# Tuning a nanobody against a bacteriocin immunity protein

The target was a bacteriocin immunity protein from a Candidatus Pacearchaeota archaeon, possibly a single domain of it.

Target sequence: MAKNDYEKKTAKEMLNLVEQYIKSQDKKPFAEKLNKLSNDVYYKNQSRVSQKMIDLSLAIHSFTQACLSGGRFQDLEEFVPDLKEIIGG

Starting nanobody, 124 residues: QVQLQESGGGLVQTGGSLRLSCKASGRTSSLKIMAWSRQAPGKQREFVASINLRSGSAYYSGSVKGRFTVSRDNAKETVYLQMNDLKPEDSAVYYCAAKYFAMPTDDLAFYSYWGRGTQVTVSS

Backbone model:
Amino acid sequence: MAKNDYEKKTAKEMLNLVEQYIKSQDKKPFAEKLNKLSNDVYYKNQSRVSQKMIDLSLAIHSFTQACLSGGRFQDLEEFVPDLKEIIGG
Amino acid sequence: QVQLQESGGGLVQTGGSLRLSCKASGRTSSLKIMAWSRQAPGKQREFVASINLRSGSAYYSGSVKGRFTVSRDNAKETVYLQMNDLKPEDSAVYYCAAKYFAMPTDDLAFYSYWGRGTQVTVSS
Repeated sequence: MAKNDYEKKTAKEMLNLVEQYIKSQDKKPFAEKLNKLSNDVYYKNQSRVSQKMIDLSLAIHSFTQACLSGGRFQDLEEFVPDLKEIIGG
Repeated sequence: QVQLQESGGGLVQTGGSLRLSCKASGRTSSLKIMAWSRQAPGKQREFVASINLRSGSAYYSGSVKGRFTVSRDNAKETVYLQMNDLKPEDSAVYYCAAKYFAMPTDDLAFYSYWGRGTQVTVSS
């Protein structure tokens, strides 16, 4: 329980990328990094994270995939509270 | 991961009513939004209405607001579109759509899953 550093570390990395995405005019590189990181969590690392993190990673991957496919980079703010909860918990 | 199946389309007179259904199956517990879109011949697919599956909050395009009501039955994993005061310009194939995140609600490019559609035809 206190040893689940992978989940909190990864959620911190995702939150940092989300905040950079929100602040940047050129959002594409942060969407790409989020898409890859969320993909790795969901498809390769489910056993290392909570169900909440699994579901969040699927949502972030789906969102960023839509952004990258369409070239429209909508706001990622809705994921911030859930990422903060995982980090604080 | 999610399959969507619409039903309830048909032929109806101007001023009439129809109720569409969309049943979701598969990985449905993570879905946040289900929505209705429509496409008339020769036109682009357009957003009609959406519902947040957790809160029940609904959002409508201006062309249908006040005439259409979207609702949910979570026990049946089904969303409905009640269409009242139908007009010939409402004639279209109606599509159900779904996604794992709330925003944006009315940009169809962000919907990951789509049904095959159901035809609604409103006669004059």

The site was mostly helical. It included the target's nonpolar L58, A59, F63, A66, C67 and F79, the polar S62 and the acidic D55 and E78, with R72 and Q74 in a loop. The nanobody reached it mainly through CDR3, while CDR1 met D55. Numbering is sequential along each chain and follows no antibody scheme.

All structures and binding effects here were predicted by modeling, and none was measured. Each mutant was compared with the parent sequence, the best design up to that point. Mutations always refer to the binder.

## 1. S30K

S30K was expected to hurt binding badly. In CDR1, S30 had hydrogen-bonded to the target's D55. Lysine might seem a natural partner for aspartate, but the mutant could not be placed reliably on the target, perhaps because the chain was too long for this spot.

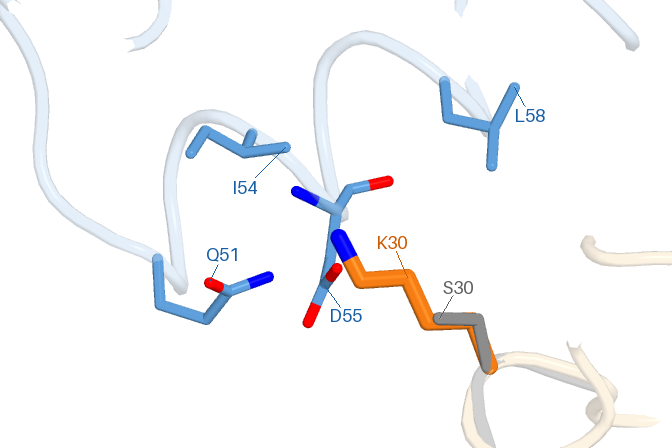
S30K laid onto the parent's pose near target Q51, I54, D55 and L58, with the old side chain gray, the new one orange and target residues blue. In every panel, a dashed line is a polar contact in that particular model; the discussion ignores those that don't recur across predictions.

## 2. F101M

F101M was expected to hurt severely. The CDR3 ring had rested against the target's S62, F63 and F79, and methionine yielded no trustworthy complex. A flexible chain probably could not replace a flat ring among these aromatic neighbors.

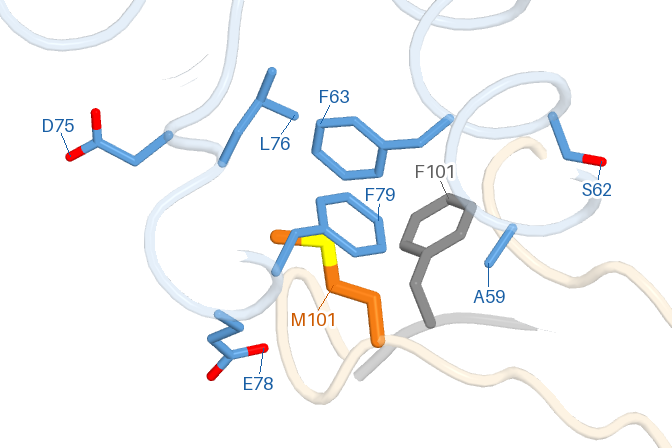
F101M with target A59, S62, F63, E78 and F79.

## 3. M103S+A109G

Together, M103S+A109G were expected to help. Position 103 held the target's E78 through a backbone hydrogen bond, which serine preserved. A109 had grazed the target's A66 and R72, and glycine grazed only A66. The binder's R27 lost its salt bridge to D55.

These contacts did not explain the gain, and neither CDR3 mutation could be credited alone. Both entered the parent sequence.

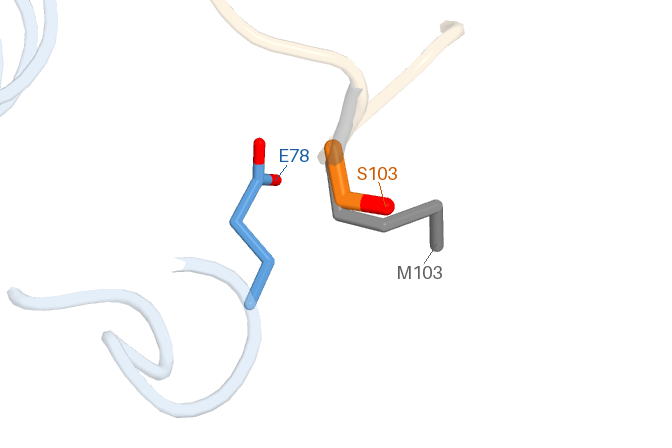
M103S beside target E78.

## 4. F110A

F110A was expected to hurt greatly. This CDR3 phenylalanine had lain across the target's F63, A66, C67, R72 and Q74. With only a methyl group left, no dependable pose emerged, suggesting that the ring anchored the loop.

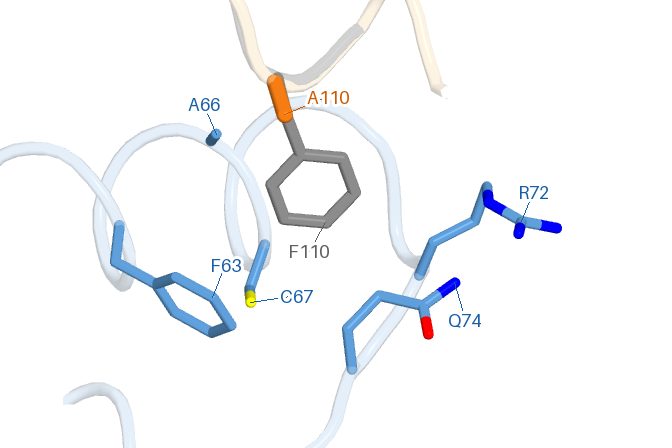
F110A laid onto the parent's pose among target F63, A66, C67, R72 and Q74.

## 5. S103N

S103N was expected to hurt by a wide margin. Serine had made the backbone bond to the target's E78, whereas asparagine left the binding mode uncertain. Size alone was an unlikely cause, since methionine had fitted in the starting design. Asparagine may have favored a different loop shape.

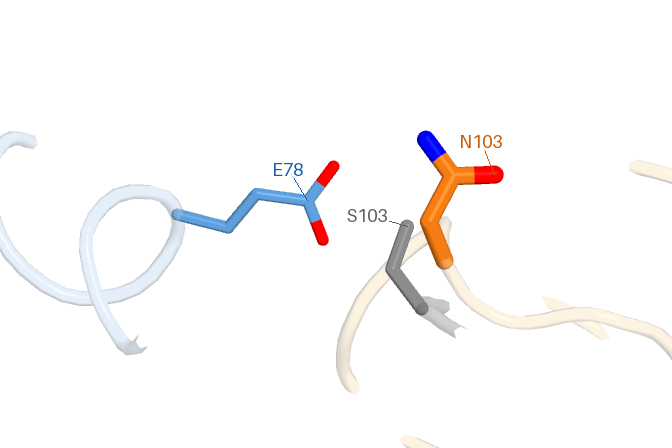
S103N beside target E78.

## 6. F101M+D107E

The pair F101M+D107E was expected to hurt heavily. F101 had contacted the target's S62, F63 and F79, and D107 in CDR3 had formed a salt bridge with its R72. The mutant had no credible placement. F101M had already done this alone, so the effect of the longer acid remained unknown.

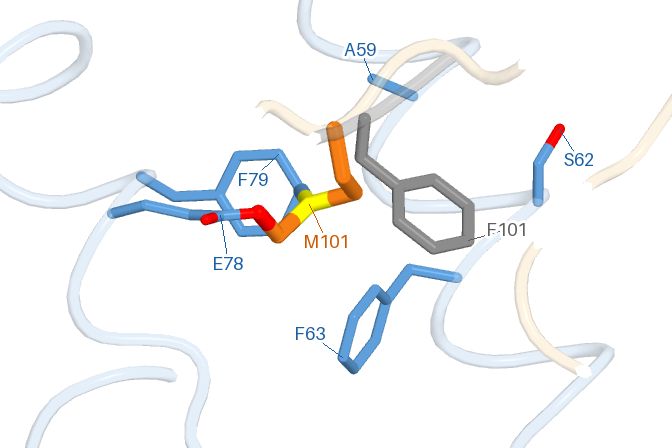
F101M with target A59, S62, F63, E78 and F79.

## 7. Y100L

Y100L was expected to make little difference. Leucine sat against the target's L58 and A59, just as tyrosine had. This nonpolar patch apparently required neither an aromatic ring nor a hydroxyl from CDR3. The parent sequence kept tyrosine.

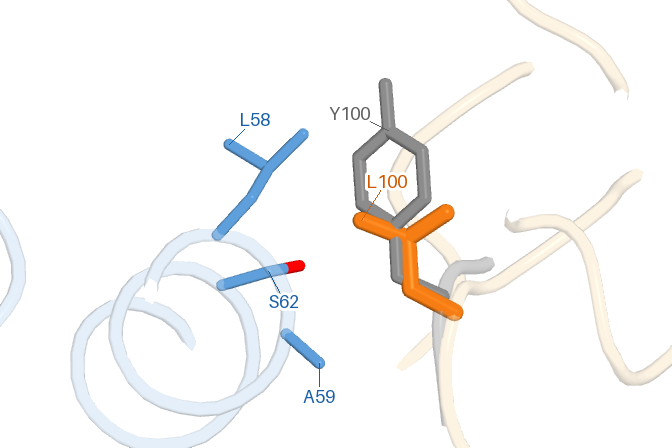
Y100L near target L58, A59 and S62.

## 8. F110L

With F110L, the change was expected to hurt substantially. Phenylalanine had covered the target's F63, A66, C67, R72 and Q74, but leucine packed only against Q74. Taken with the alanine result, this suggested that the patch needed a ring's breadth as well as nonpolar character.

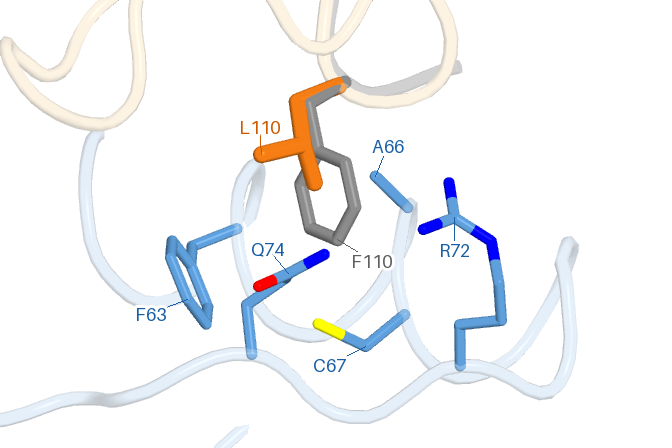
F110L among target F63, A66, C67, R72 and Q74.

## 9. F101H

F101H was expected to hurt sharply. The packing against the target's S62, F63 and F79 gave way to an unreliable model. Histidine is flat and aromatic, but also smaller and more polar, which probably suited these phenylalanines poorly.

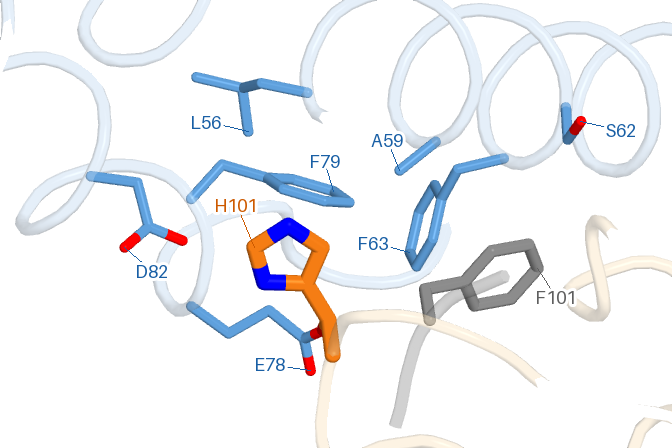
F101H with target A59, S62, F63, E78, F79 and D82.

## 10. Y100A+D107N

Y100A+D107N was expected to hurt a great deal. Alanine kept contact with the target's A59 but no longer reached L58. Neutral asparagine merely brushed the target's R72, where aspartate had made a salt bridge. The binder's S30 also lost its hydrogen bond to D55. Reduced packing and lost charge pairing were both plausible causes, and they could not be separated.

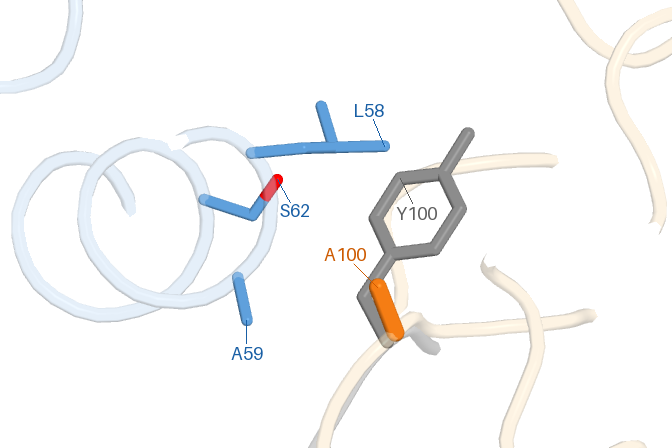
Y100A near target L58, A59 and S62.

## 11. Y100P

Y100P was expected to help. Proline retained tyrosine's contacts with the target's L58 and A59 and added S62, although the binder's S30 lost its bond to D55. Leucine had been neutral here, so proline's compact ring may have fitted more closely, or its restricted backbone may have steadied CDR3. Y100P joined the parent sequence.

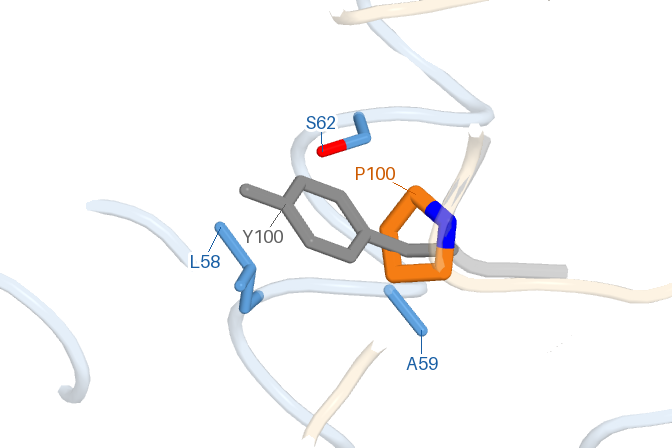
Y100P near target L58, A59 and S62.

## 12. S112Y

S112Y was expected to hurt considerably. This CDR3 serine had originally hydrogen-bonded to the target's S62, but by now only skimmed it. Tyrosine packed against S62, and the binder's S30 gained contact with D55. The added contacts did not account for the loss, though the bulky ring may have strained the fit.

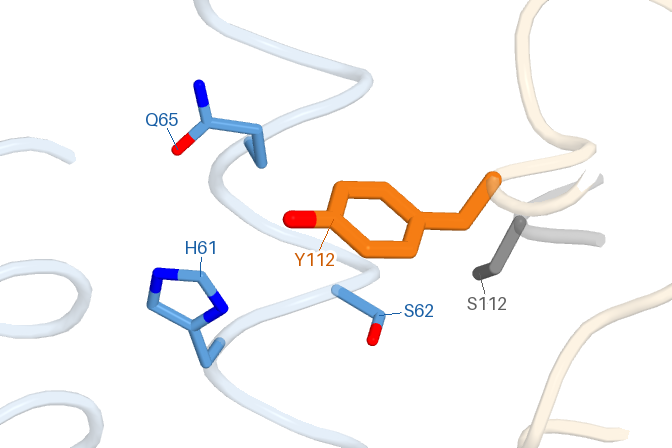
S112Y near target H61, S62 and Q65.

## 13. S103A+G109T

In combination, S103A+G109T were expected to hurt, though less than the earlier setbacks. Alanine kept the backbone bond to the target's E78. Threonine hydrogen-bonded to the target's R72, which glycine had only grazed along with A66. Losing serine's hydroxyl or glycine's flexibility might have outweighed the new bond, but neither mutation was tested alone.

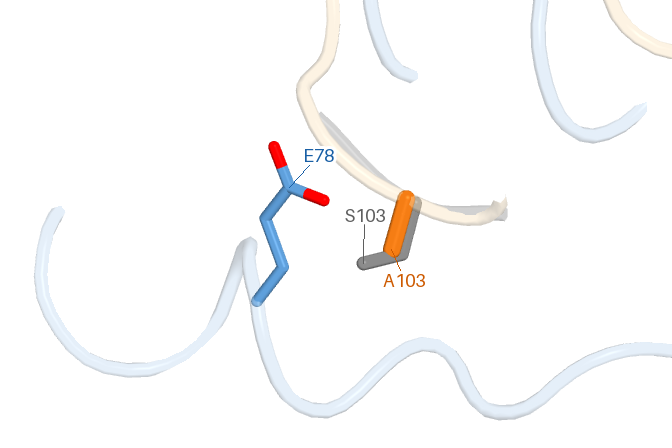
S103A beside target E78.

## 14. F101L

F101L was expected to hurt drastically. In this parent sequence, the ring contacted the target's A59, S62, F63 and F79. Leucine, like methionine and histidine, gave no convincing complex. The position seemed to need a side chain that was both flat and nonpolar.

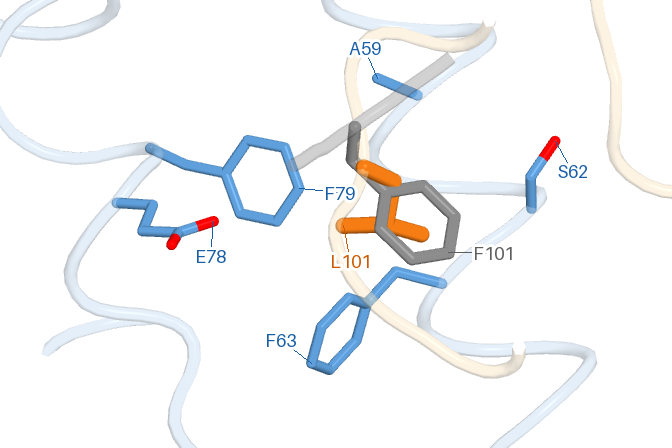
F101L with target A59, S62, F63, E78 and F79.

## 15. S30R

S30R was expected to hurt markedly. Serine had been in only light contact with the target's D55 and L58. Arginine packed against D55 and formed a salt bridge with it, so the contacts alone looked favorable. Given the lysine result, a long positive chain here probably cost more than charge pairing returned.

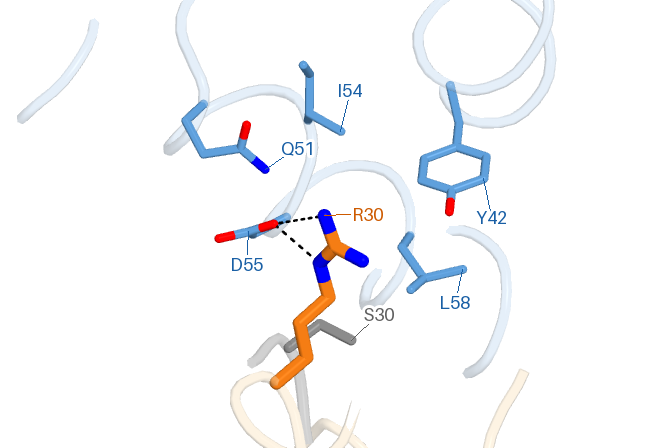
S30R near target Y42, Q51, I54, D55 and L58.

## 16. S30G

S30G was expected to leave binding about the same. Glycine still brushed the target's D55 but not L58, and the binder's R27 lost a hydrogen bond it had formed with the target's Y42. Smallness seemed to matter more at position 30 than the hydroxyl did. The parent sequence kept serine.

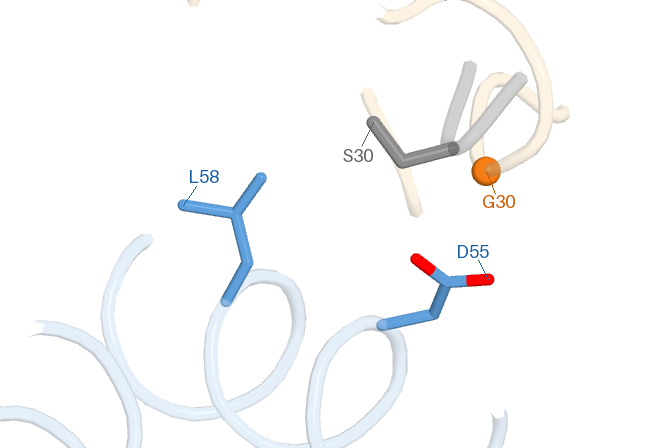
S30G near target D55 and L58.

## 17. P104V

P104V was expected to help. In CDR3, proline had packed against the target's Q74, while valine reached both Q74 and F63. The binder's neighboring S103 also gained a hydrogen bond to E78. The branched side chain probably covered more nonpolar surface, and removing proline may have let the loop adjust. The mutation was kept.

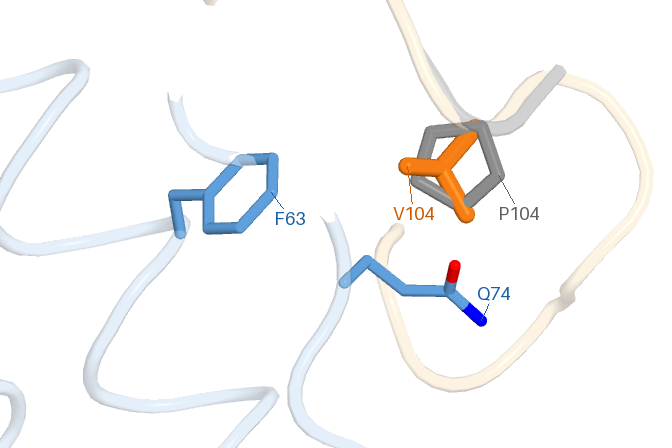
P104V beside target F63 and Q74.

## The best design

The best design carried Y100P+M103S+P104V+A109G, all in CDR3. It was predicted to bind far better than the starting nanobody, with a confidently modeled interface.

Final sequence: QVQLQESGGGLVQTGGSLRLSCKASGRTSSLKIMAWSRQAPGKQREFVASINLRSGSAYYSGSVKGRFTVSRDNAKETVYLQMNDLKPEDSAVYYCAAKPFASVTDDLGFYSYWGRGTQVTVSS

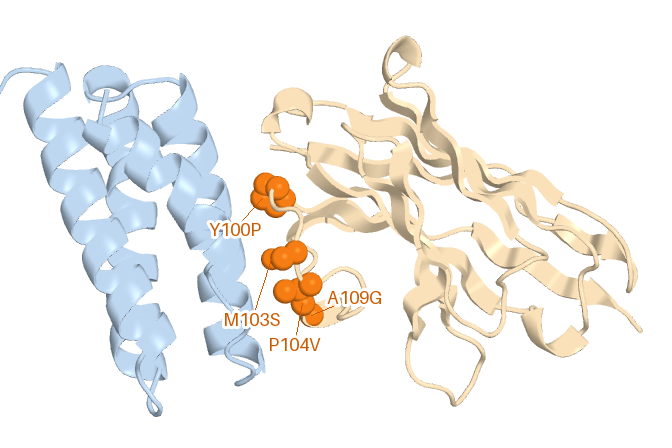
The whole final complex, with the target pale blue, the binder pale orange and side chains that differ from the start as orange spheres.

## What this target wants from a binder

The predictions favored two binder phenylalanines as the core: F101 against the target's S62, F63 and F79, and F110 against its F63, A66, C67 and Q74. Every replacement tried at either position was expected to hurt badly.

Beside them, compact nonpolar residues were favored, with proline at 100 on the target's L58, A59 and S62, and valine at 104 on its F63 and Q74.

Polar contacts completed the modeled interface. The backbone of binder A102 and S103 held the target's E78, supported by the additional bond from S103. Binder D107 paired with target R72, and binder R27 again paired with target D55. The best design had serine at 103 and glycine at 109, although their benefit was seen only jointly, and D107 was never changed alone.

The predictions argued against lysine or arginine at binder position 30, asparagine at 103 and tyrosine at 112. Serine served better at each, even where the larger residue added a salt bridge or more packing.